Designing a nanobody against a Pedobacter RNA polymerase alpha C-terminal domain protein

The target is an RNA polymerase alpha subunit C-terminal domain-containing protein from Pedobacter, possibly a single domain of it: MRKITYNEYLEALEKVNIFHRQVQRELAEAGVSVKKYENNTADGNLISLLQKRGSKRMLYAITSFLQSESIYNKIPFLSIEEVSIAFFVGKYTLNQLKSIRNLGPSSLLLLNKILLDAGYGLSLK

The starting nanobody, numbered sequentially along its chain: EVQLVESGGGLVQAGGSLRLSCAASGFTVGRYDMYWYRQAPGKEREWVAAITSGGKTYYADSVKGRFTISRDNSKNTVYLQMNSLKPEDTAVYYCNVILHERYEPAKNYWGQGTQVTVSS

This is the structural model for those sequences.
Amino acid sequence: MRKITYNEYLEALEKVNIFHRQVQRELAEAGVSVKKYENNTADGNLISLLQKRGSKRMLYAITSFLQSESIYNKIPFLSIEEVSIAFFVGKYTLNQLKSIRNLGPSSLLLLNKILLDAGYGLSLK
Amino acid sequence: EVQLVESGGGLVQAGGSLRLSCAASGFTVGRYDMYWYRQAPGKEREWVAAITSGGKTYYADSVKGRFTISRDNSKNTVYLQMNSLKPEDTAVYYCNVILHERYEPAKNYWGQGTQVTVSS
């Protein structure tokens, strides 16, 4: 049985993200499900979304990572609860997120799915 | 096409002031959060200040009380007023925006930077 590498998996995941965003755009242009994706996350911040849709393990890993980024002035937030989804998706790539302590492949896949369902697609690089 | 062009850097004595400008094109400044970062030689790029689309401002502890971020939507420009400058403020200052339109990929844009040098 042919094995694929983690990097090959992430390359495929990026293509999935692109395709799903294309479908979401086409549905919105046709007037289908537009409100479902529009401001459906009440405050538009990352932590609220992950609390609703994620696992405790993923939330802890992402929270710990963002706290470290804040301490080292990598992000402009005094409180990680203020990190917007758009900021997170634009700042971090799949390649960077795969290296987060305690964020394994299944957690990264879940994170990617949650973001994609909210209308955001992570990039590979 | 999206561009960010910083200006206003230069050489200034400690205690002095400078105003940096970030002229944006290809998007509307007031619709997005805008950021200033800086990078001193041999150091990692660090966040300095932010202004949200709603107008709320945030500052790194090292510049709080001395720097003020603002914007002028009619000129599509973001500013960083830097007062009481110190030699440790010496760095290349970068303007930054992350653009996310519904159903489009988020794109992270940087300007080319403007040098600020504070002499003792």
């Amino acid at each position: 049985m042919r094995k694929i590498t983690y990097n090959e998996y992430l390359e495929a995941l990026e293509k999935v993200n692109i395709f799903h965003r294309q479908v979401q755009r086409e549905l919105a242009e046709a007037g289908v499900s537009v409100k479902k994706y529009e401001n459906n996350t009440a405050d538009g911040n990352l932590i609220s979304l992950l609390q609703k849709r994620g696992s405790k393990r993923m939330l802890y890993a992402i929270t710990s990572f963002l706290q470290s980024e804040s301490i080292y002035n990598k992000i402009p937030f005094l409180s990680i609860e203020e990190v917007s989804i758009a900021f997170f998706v634009g700042k971090y790539t799949l390649n960077q997120l795969k290296s987060i302590r305690n964020l394994g492949p299944s957690s990264l896949l879940l994170l990617n799915k949650i973001l994609l369902d909210a209308g955001y697609g992570l990039s590979l690089k | 096409e999206v561009q960010l062009v910083e200006s206003g850097g230069g050489l200034v004595q400690a205690g002095g002031s400078l105003r940096l400008s970030c002229a944006a094109s290809g998007f509307t400044v007031g619709r997005y959060d805008m950021y200033w970062y800086r990078q001193a030689p041999g150091k990692e790029r660090e966040w300095v200040a932010a202004i949200t689309s709603g107008g709320k401002t945030y500052y790194a502890d090292s510049v709080k009380g001395r720097f003020t971020i603002s914007r002028d939507n009619s000129k599509n420009t973001v500013y960083l007023q830097m007062n009481s400058l110190k030699p440790e403020d010496t760095a290349v200052y970068y303007c930054n925006v992350i653009l996310h339109e519904r159903y489009e990929p988020a794109k992270n844009y940087w300007g080319q930077g403007t040098q600020v040098t504070v002499s003792s």

All structures and effects described here are computed, and none has been confirmed by experiment.

1. What does Y103F do to the starting design, our first parent? Binder Y103, in CDR3, lies against the target's helical residues Q24, R25 and A28. The replacement is predicted to be neutral, so the parent stays. Phenylalanine keeps those contacts, although binder H100 loses touch with target A86. The ring probably does the work here, with little help from the hydroxyl.

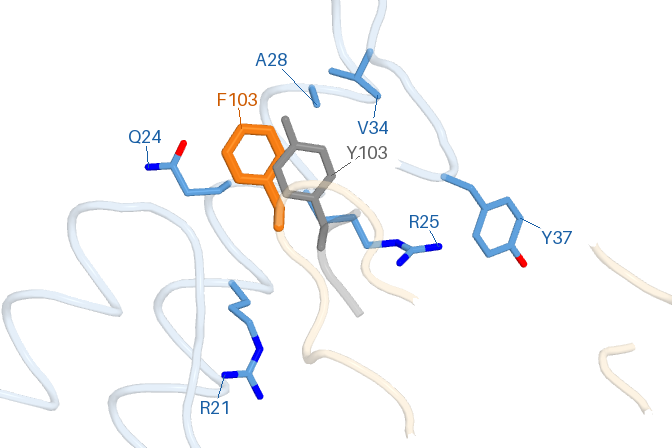
Y103F near target Q24, R25 and A28, with the old side chain gray, the new one orange and target residues blue. These views use one predicted model apiece and draw its polar contacts as dashes; some don't hold up in repeat predictions, and the text doesn't count them.

2. How does the mutant Y35W/E104D fare? Binder Y35, in CDR1, rests on target P76 and F87, while E104, in CDR3, forms a salt bridge with target R25. The pair is expected to reduce affinity and is dropped. No reliable binding pose emerges. Tryptophan may be too bulky, or aspartate too short, but this mutant cannot separate the two.

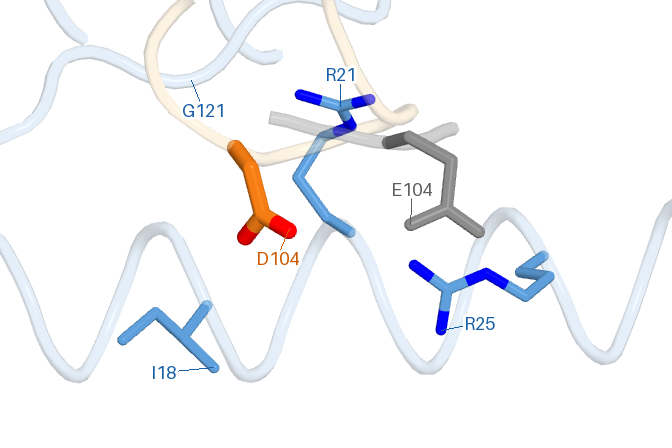
E104D, laid onto the parent's pose, near target R21 and R25.

3. What happens with I98T? Binder I98, in CDR3, sits against target F87, G90 and K91. This replacement is predicted to be deleterious, and the parent stands. The mutant cannot be placed on the target with confidence. Threonine is branched like isoleucine but smaller and polar, so it probably covers this largely nonpolar patch of helix less well.

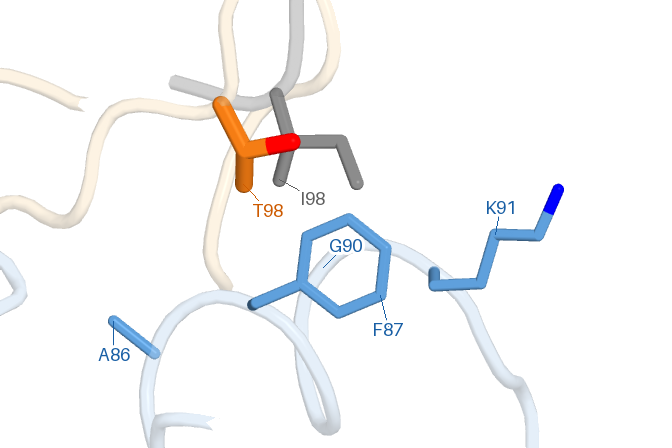
I98T beside target F87, G90 and K91.

4. What is the effect of Y35L, which puts leucine where the binder's tyrosine meets target P76 and F87? Affinity is expected to fall, so the tyrosine stays. The mutant's pose is uncertain. Nonpolar character alone seems insufficient, perhaps because a flat ring of tyrosine's size fits against proline and phenylalanine particularly well.

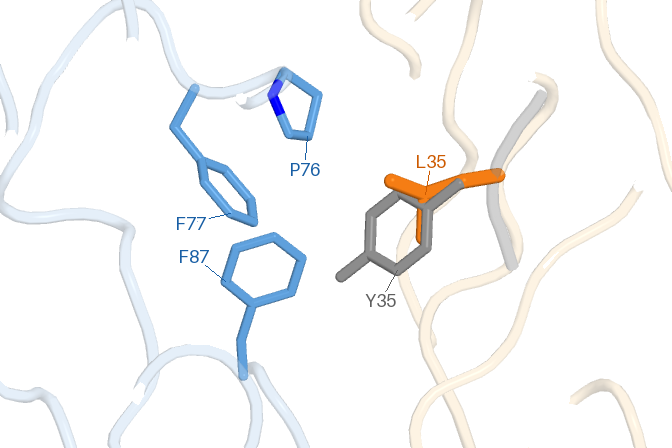
Y35L beside target P76 and F87.

5. What follows from Y103I/N108G, both in CDR3? Binder Y103 covers target Q24, R25 and A28, whereas N108 only grazes target G90 and K91. The combination is predicted to be deleterious and is set aside. No dependable pose is found. Losing the ring could be responsible, as could the extra flexibility of glycine.

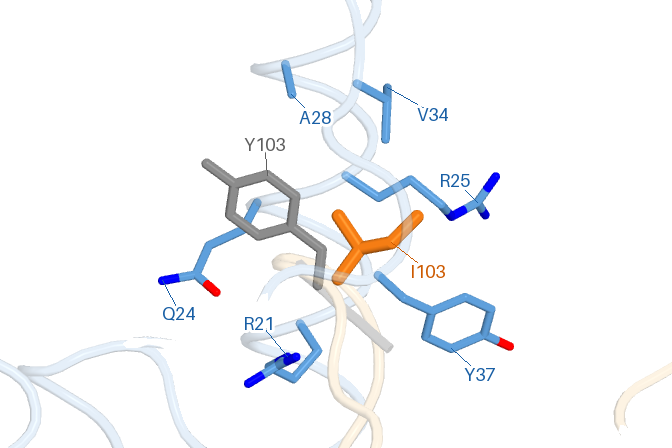
Y103I near target Q24, R25 and A28.

6. What comes of A106S? Binder A106, in CDR3, touches target V89. The predicted effect is neutral, leaving the parent unchanged. Serine still meets V89, and elsewhere binder E46 gains contact with target N73. Serine is little larger than alanine, which may be why it is tolerated.

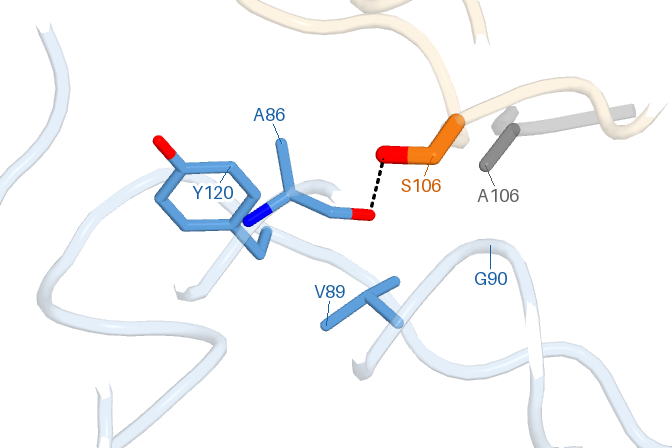
A106S beside target V89 and G90.

7. How does N108E compare, with an acid replacing the binder asparagine that brushes target G90 and K91? It is expected to enhance affinity, and the mutant becomes the parent. E108 forms a salt bridge with K91. Its extra length and negative charge probably turn a marginal contact into a useful one.

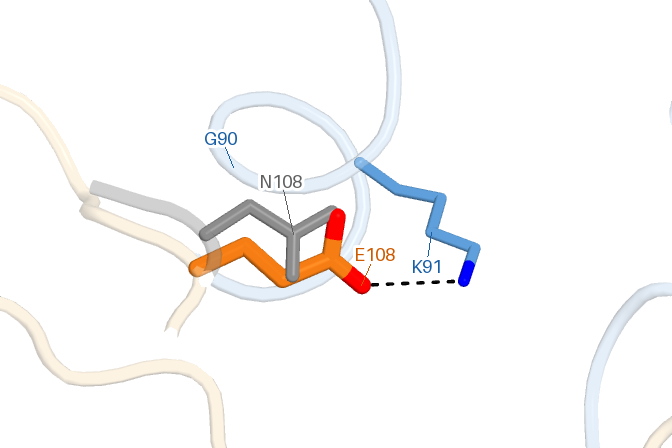
N108E beside target G90 and K91.

8. What does Y103H do where the binder's tyrosine meets target Q24, R25 and A28? The replacement is predicted to be neutral and is not kept. Histidine retains R25 and A28 but lets go of Q24. Together with the phenylalanine mutant, this suggests that the site accepts flat rings of differing size and polarity.

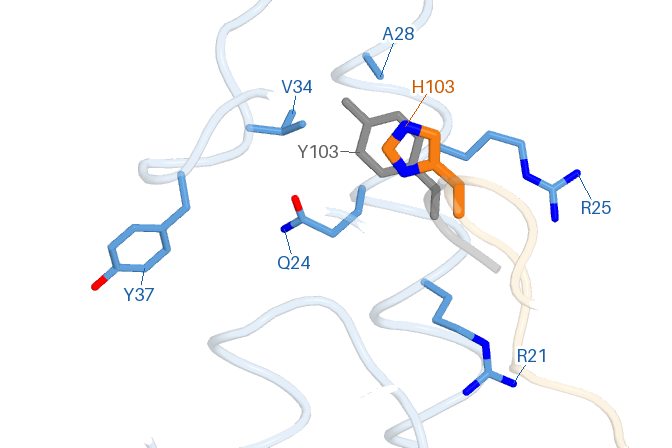
Y103H near target Q24, R25 and A28.

9. What about Y32F/Y35D, both in CDR1? Binder Y32 touches target T41, and Y35 leans on target P76 and F87. Reduced affinity is expected, so the parent is retained. F32 shifts to target N39, while D35 keeps P76 but loses F87. A short, charged side chain probably suits that nonpolar surface poorly, though Y32F may also contribute.

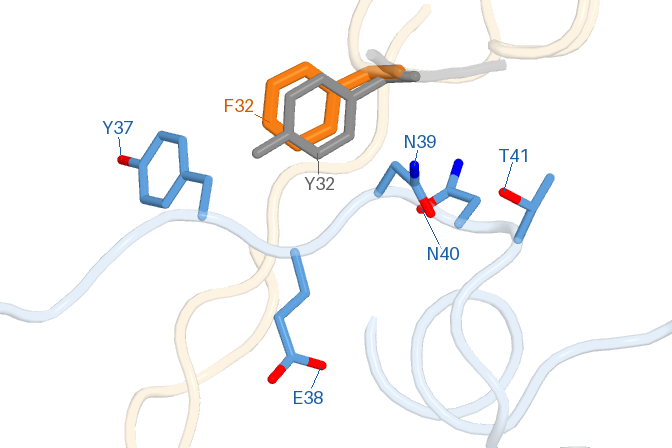
Y32F near target N39 and T41.

10. How does H100S/E104M turn out? In the binder's CDR3, H100 contacts target A86 and Y120, and E104 makes its salt bridge with target R25. The pair is predicted to be beneficial, and both replacements enter the parent. S100 stays against A86 and hydrogen-bonds to its backbone, while M104 lies along R25 with no salt bridge. Binder R102 now reaches target G119 and Y120, and binder Y103 gains a backbone-to-backbone hydrogen bond with G119. The smaller serine may let the loop settle closer, but neither replacement can be credited alone.

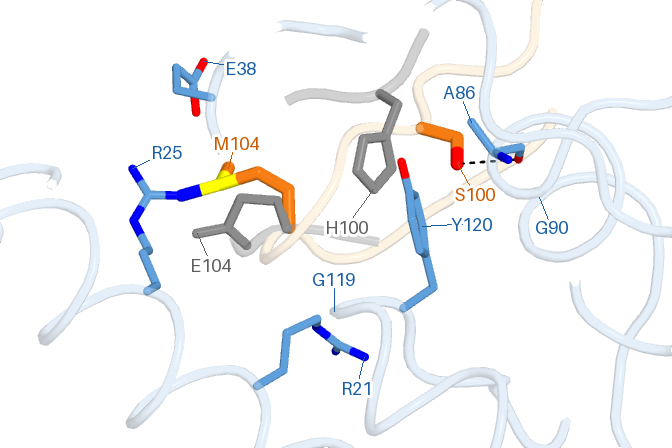
H100S/E104M near target R25, A86, G119 and Y120.

11. What happens when M104D exchanges the binder methionine lying along target R25 for aspartate? A large loss of affinity is expected, and methionine stays. The mutant has no trustworthy pose, despite a charge that complements arginine. Since glutamate and methionine both make contact here, reach probably matters more than charge. Aspartate may therefore have contributed to the predicted loss with Y35W/E104D too.

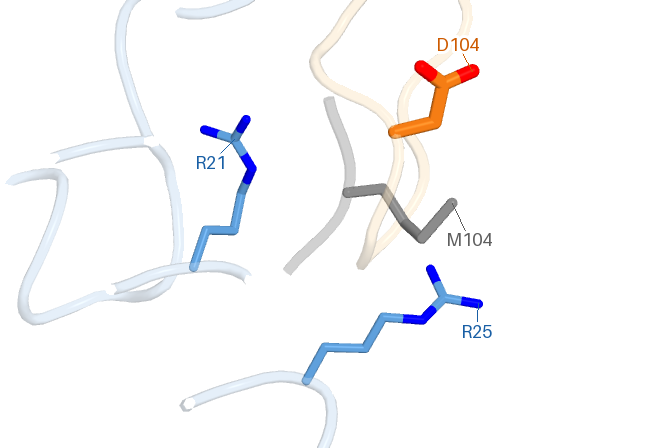
M104D, laid onto the parent's pose, near target R21 and R25.

12. What does Y58K bring about? Binder Y58, in CDR2, has no consistent contact with the target. The replacement is predicted to be beneficial, making this mutant the parent. K58 forms a salt bridge with target E82 and a hydrogen bond to the backbone of target P76. A long, flexible side chain ending in a positive charge seems well suited to reaching both.

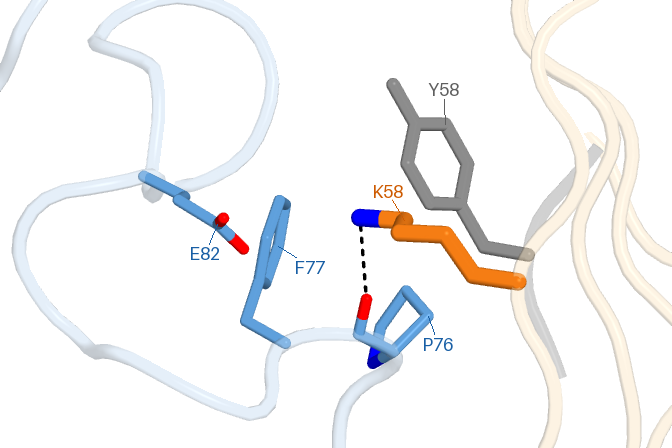
Y58K near target P76, F77 and E82.

13. How does S100H/Y103G perform? Binder S100 hydrogen-bonds to the backbone of target A86, while Y103 covers target Q24, R25, A28 and G119 and shares a backbone hydrogen bond with G119. The mutant is predicted to be strongly deleterious and is discarded. H100 touches A86 and Y120 without serine's hydrogen bond, G103 only skims target R21 and R25, and binder R102 loses G119 and Y120. The loop's fit appears to unravel, though the share of each replacement is unknown.

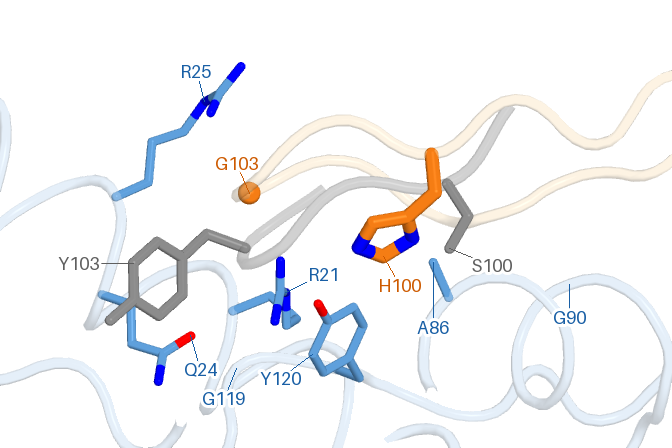
S100H/Y103G near target R25, A86, G119 and Y120.

14. What is the result of R102L? Binder R102, in CDR3, rests against the target's loop residues G119 and Y120. Affinity is expected to drop, so the parent keeps arginine. Leucine touches the same residues, and the contacts therefore do not explain the difference. Arginine's length or charge may matter.

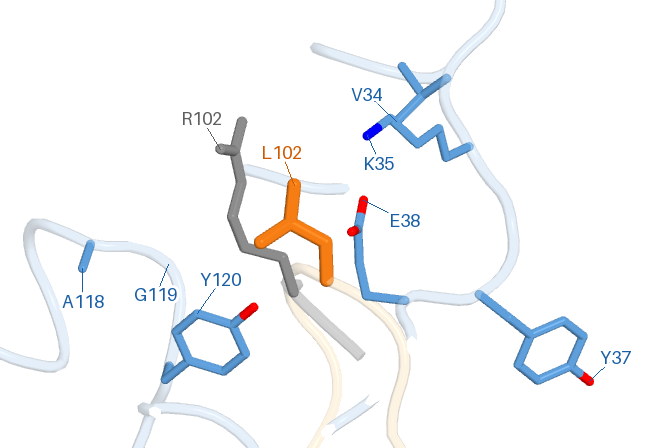
R102L near target E38, G119 and Y120.

15. What does K58Y/A106W do? Binder K58 engages target E82 and the P76 backbone, and A106 touches target V89. The predicted effect is strongly deleterious, and the parent stands. No convincing pose is obtained. Restoring tyrosine undoes a replacement predicted to help, and tryptophan may crowd a site that accepts alanine and serine, although its own effect is not isolated.

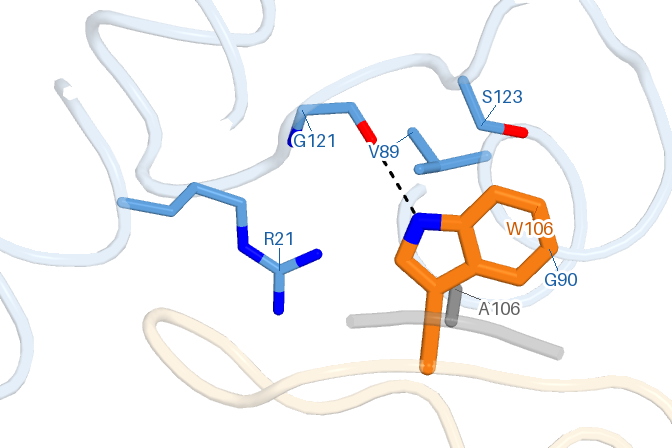
A106W near target V89 and G90.

The best design overall carries Y58K/H100S/E104M/N108E, has a confidently modelled interface, and is expected to bind far more strongly than the starting nanobody: EVQLVESGGGLVQAGGSLRLSCAASGFTVGRYDMYWYRQAPGKEREWVAAITSGGKTKYADSVKGRFTISRDNSKNTVYLQMNSLKPEDTAVYYCNVILSERYMPAKEYWGQGTQVTVSS

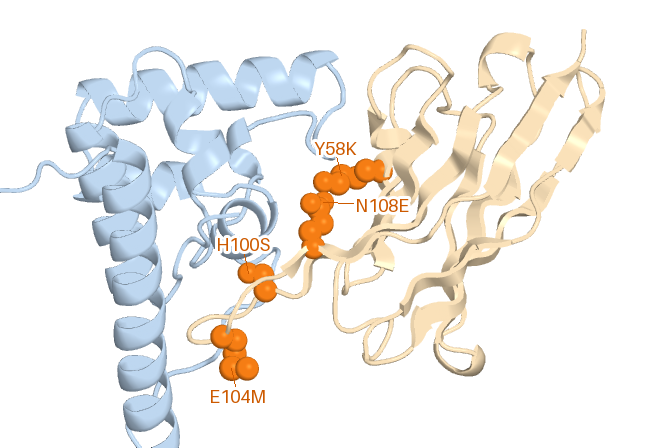
The final complex, with the target pale blue, the binder pale orange and the side chains that differ from the start as orange spheres.

Against this target, the predictions favor nonpolar coverage around its F87, supplied by tyrosine at binder position 35, which also meets target P76, and isoleucine at 98, which also meets target G90 and K91. They also favor complementary charges: lysine at binder 58 for target E82, and glutamate at 108 for target K91. In the framework, binder E44 pairs with target K74 and W47 contacts target N73, I75 and P76, though neither position was varied.

Along the binder's CDR3, the favored pattern is serine at 100 against the target's A86 backbone together with methionine at 104 along target R25, arginine at 102 by target G119 and Y120, an aromatic ring at 103 over target R25 and A28, and a small residue at 106 beside target V89. The predictions argue against leucine at 35 or 102, threonine at 98 and especially aspartate at 104. Tryptophan or aspartate at 35, isoleucine or glycine at 103, glycine at 108 and tryptophan at 106 also look unpromising, but each was seen only alongside another replacement.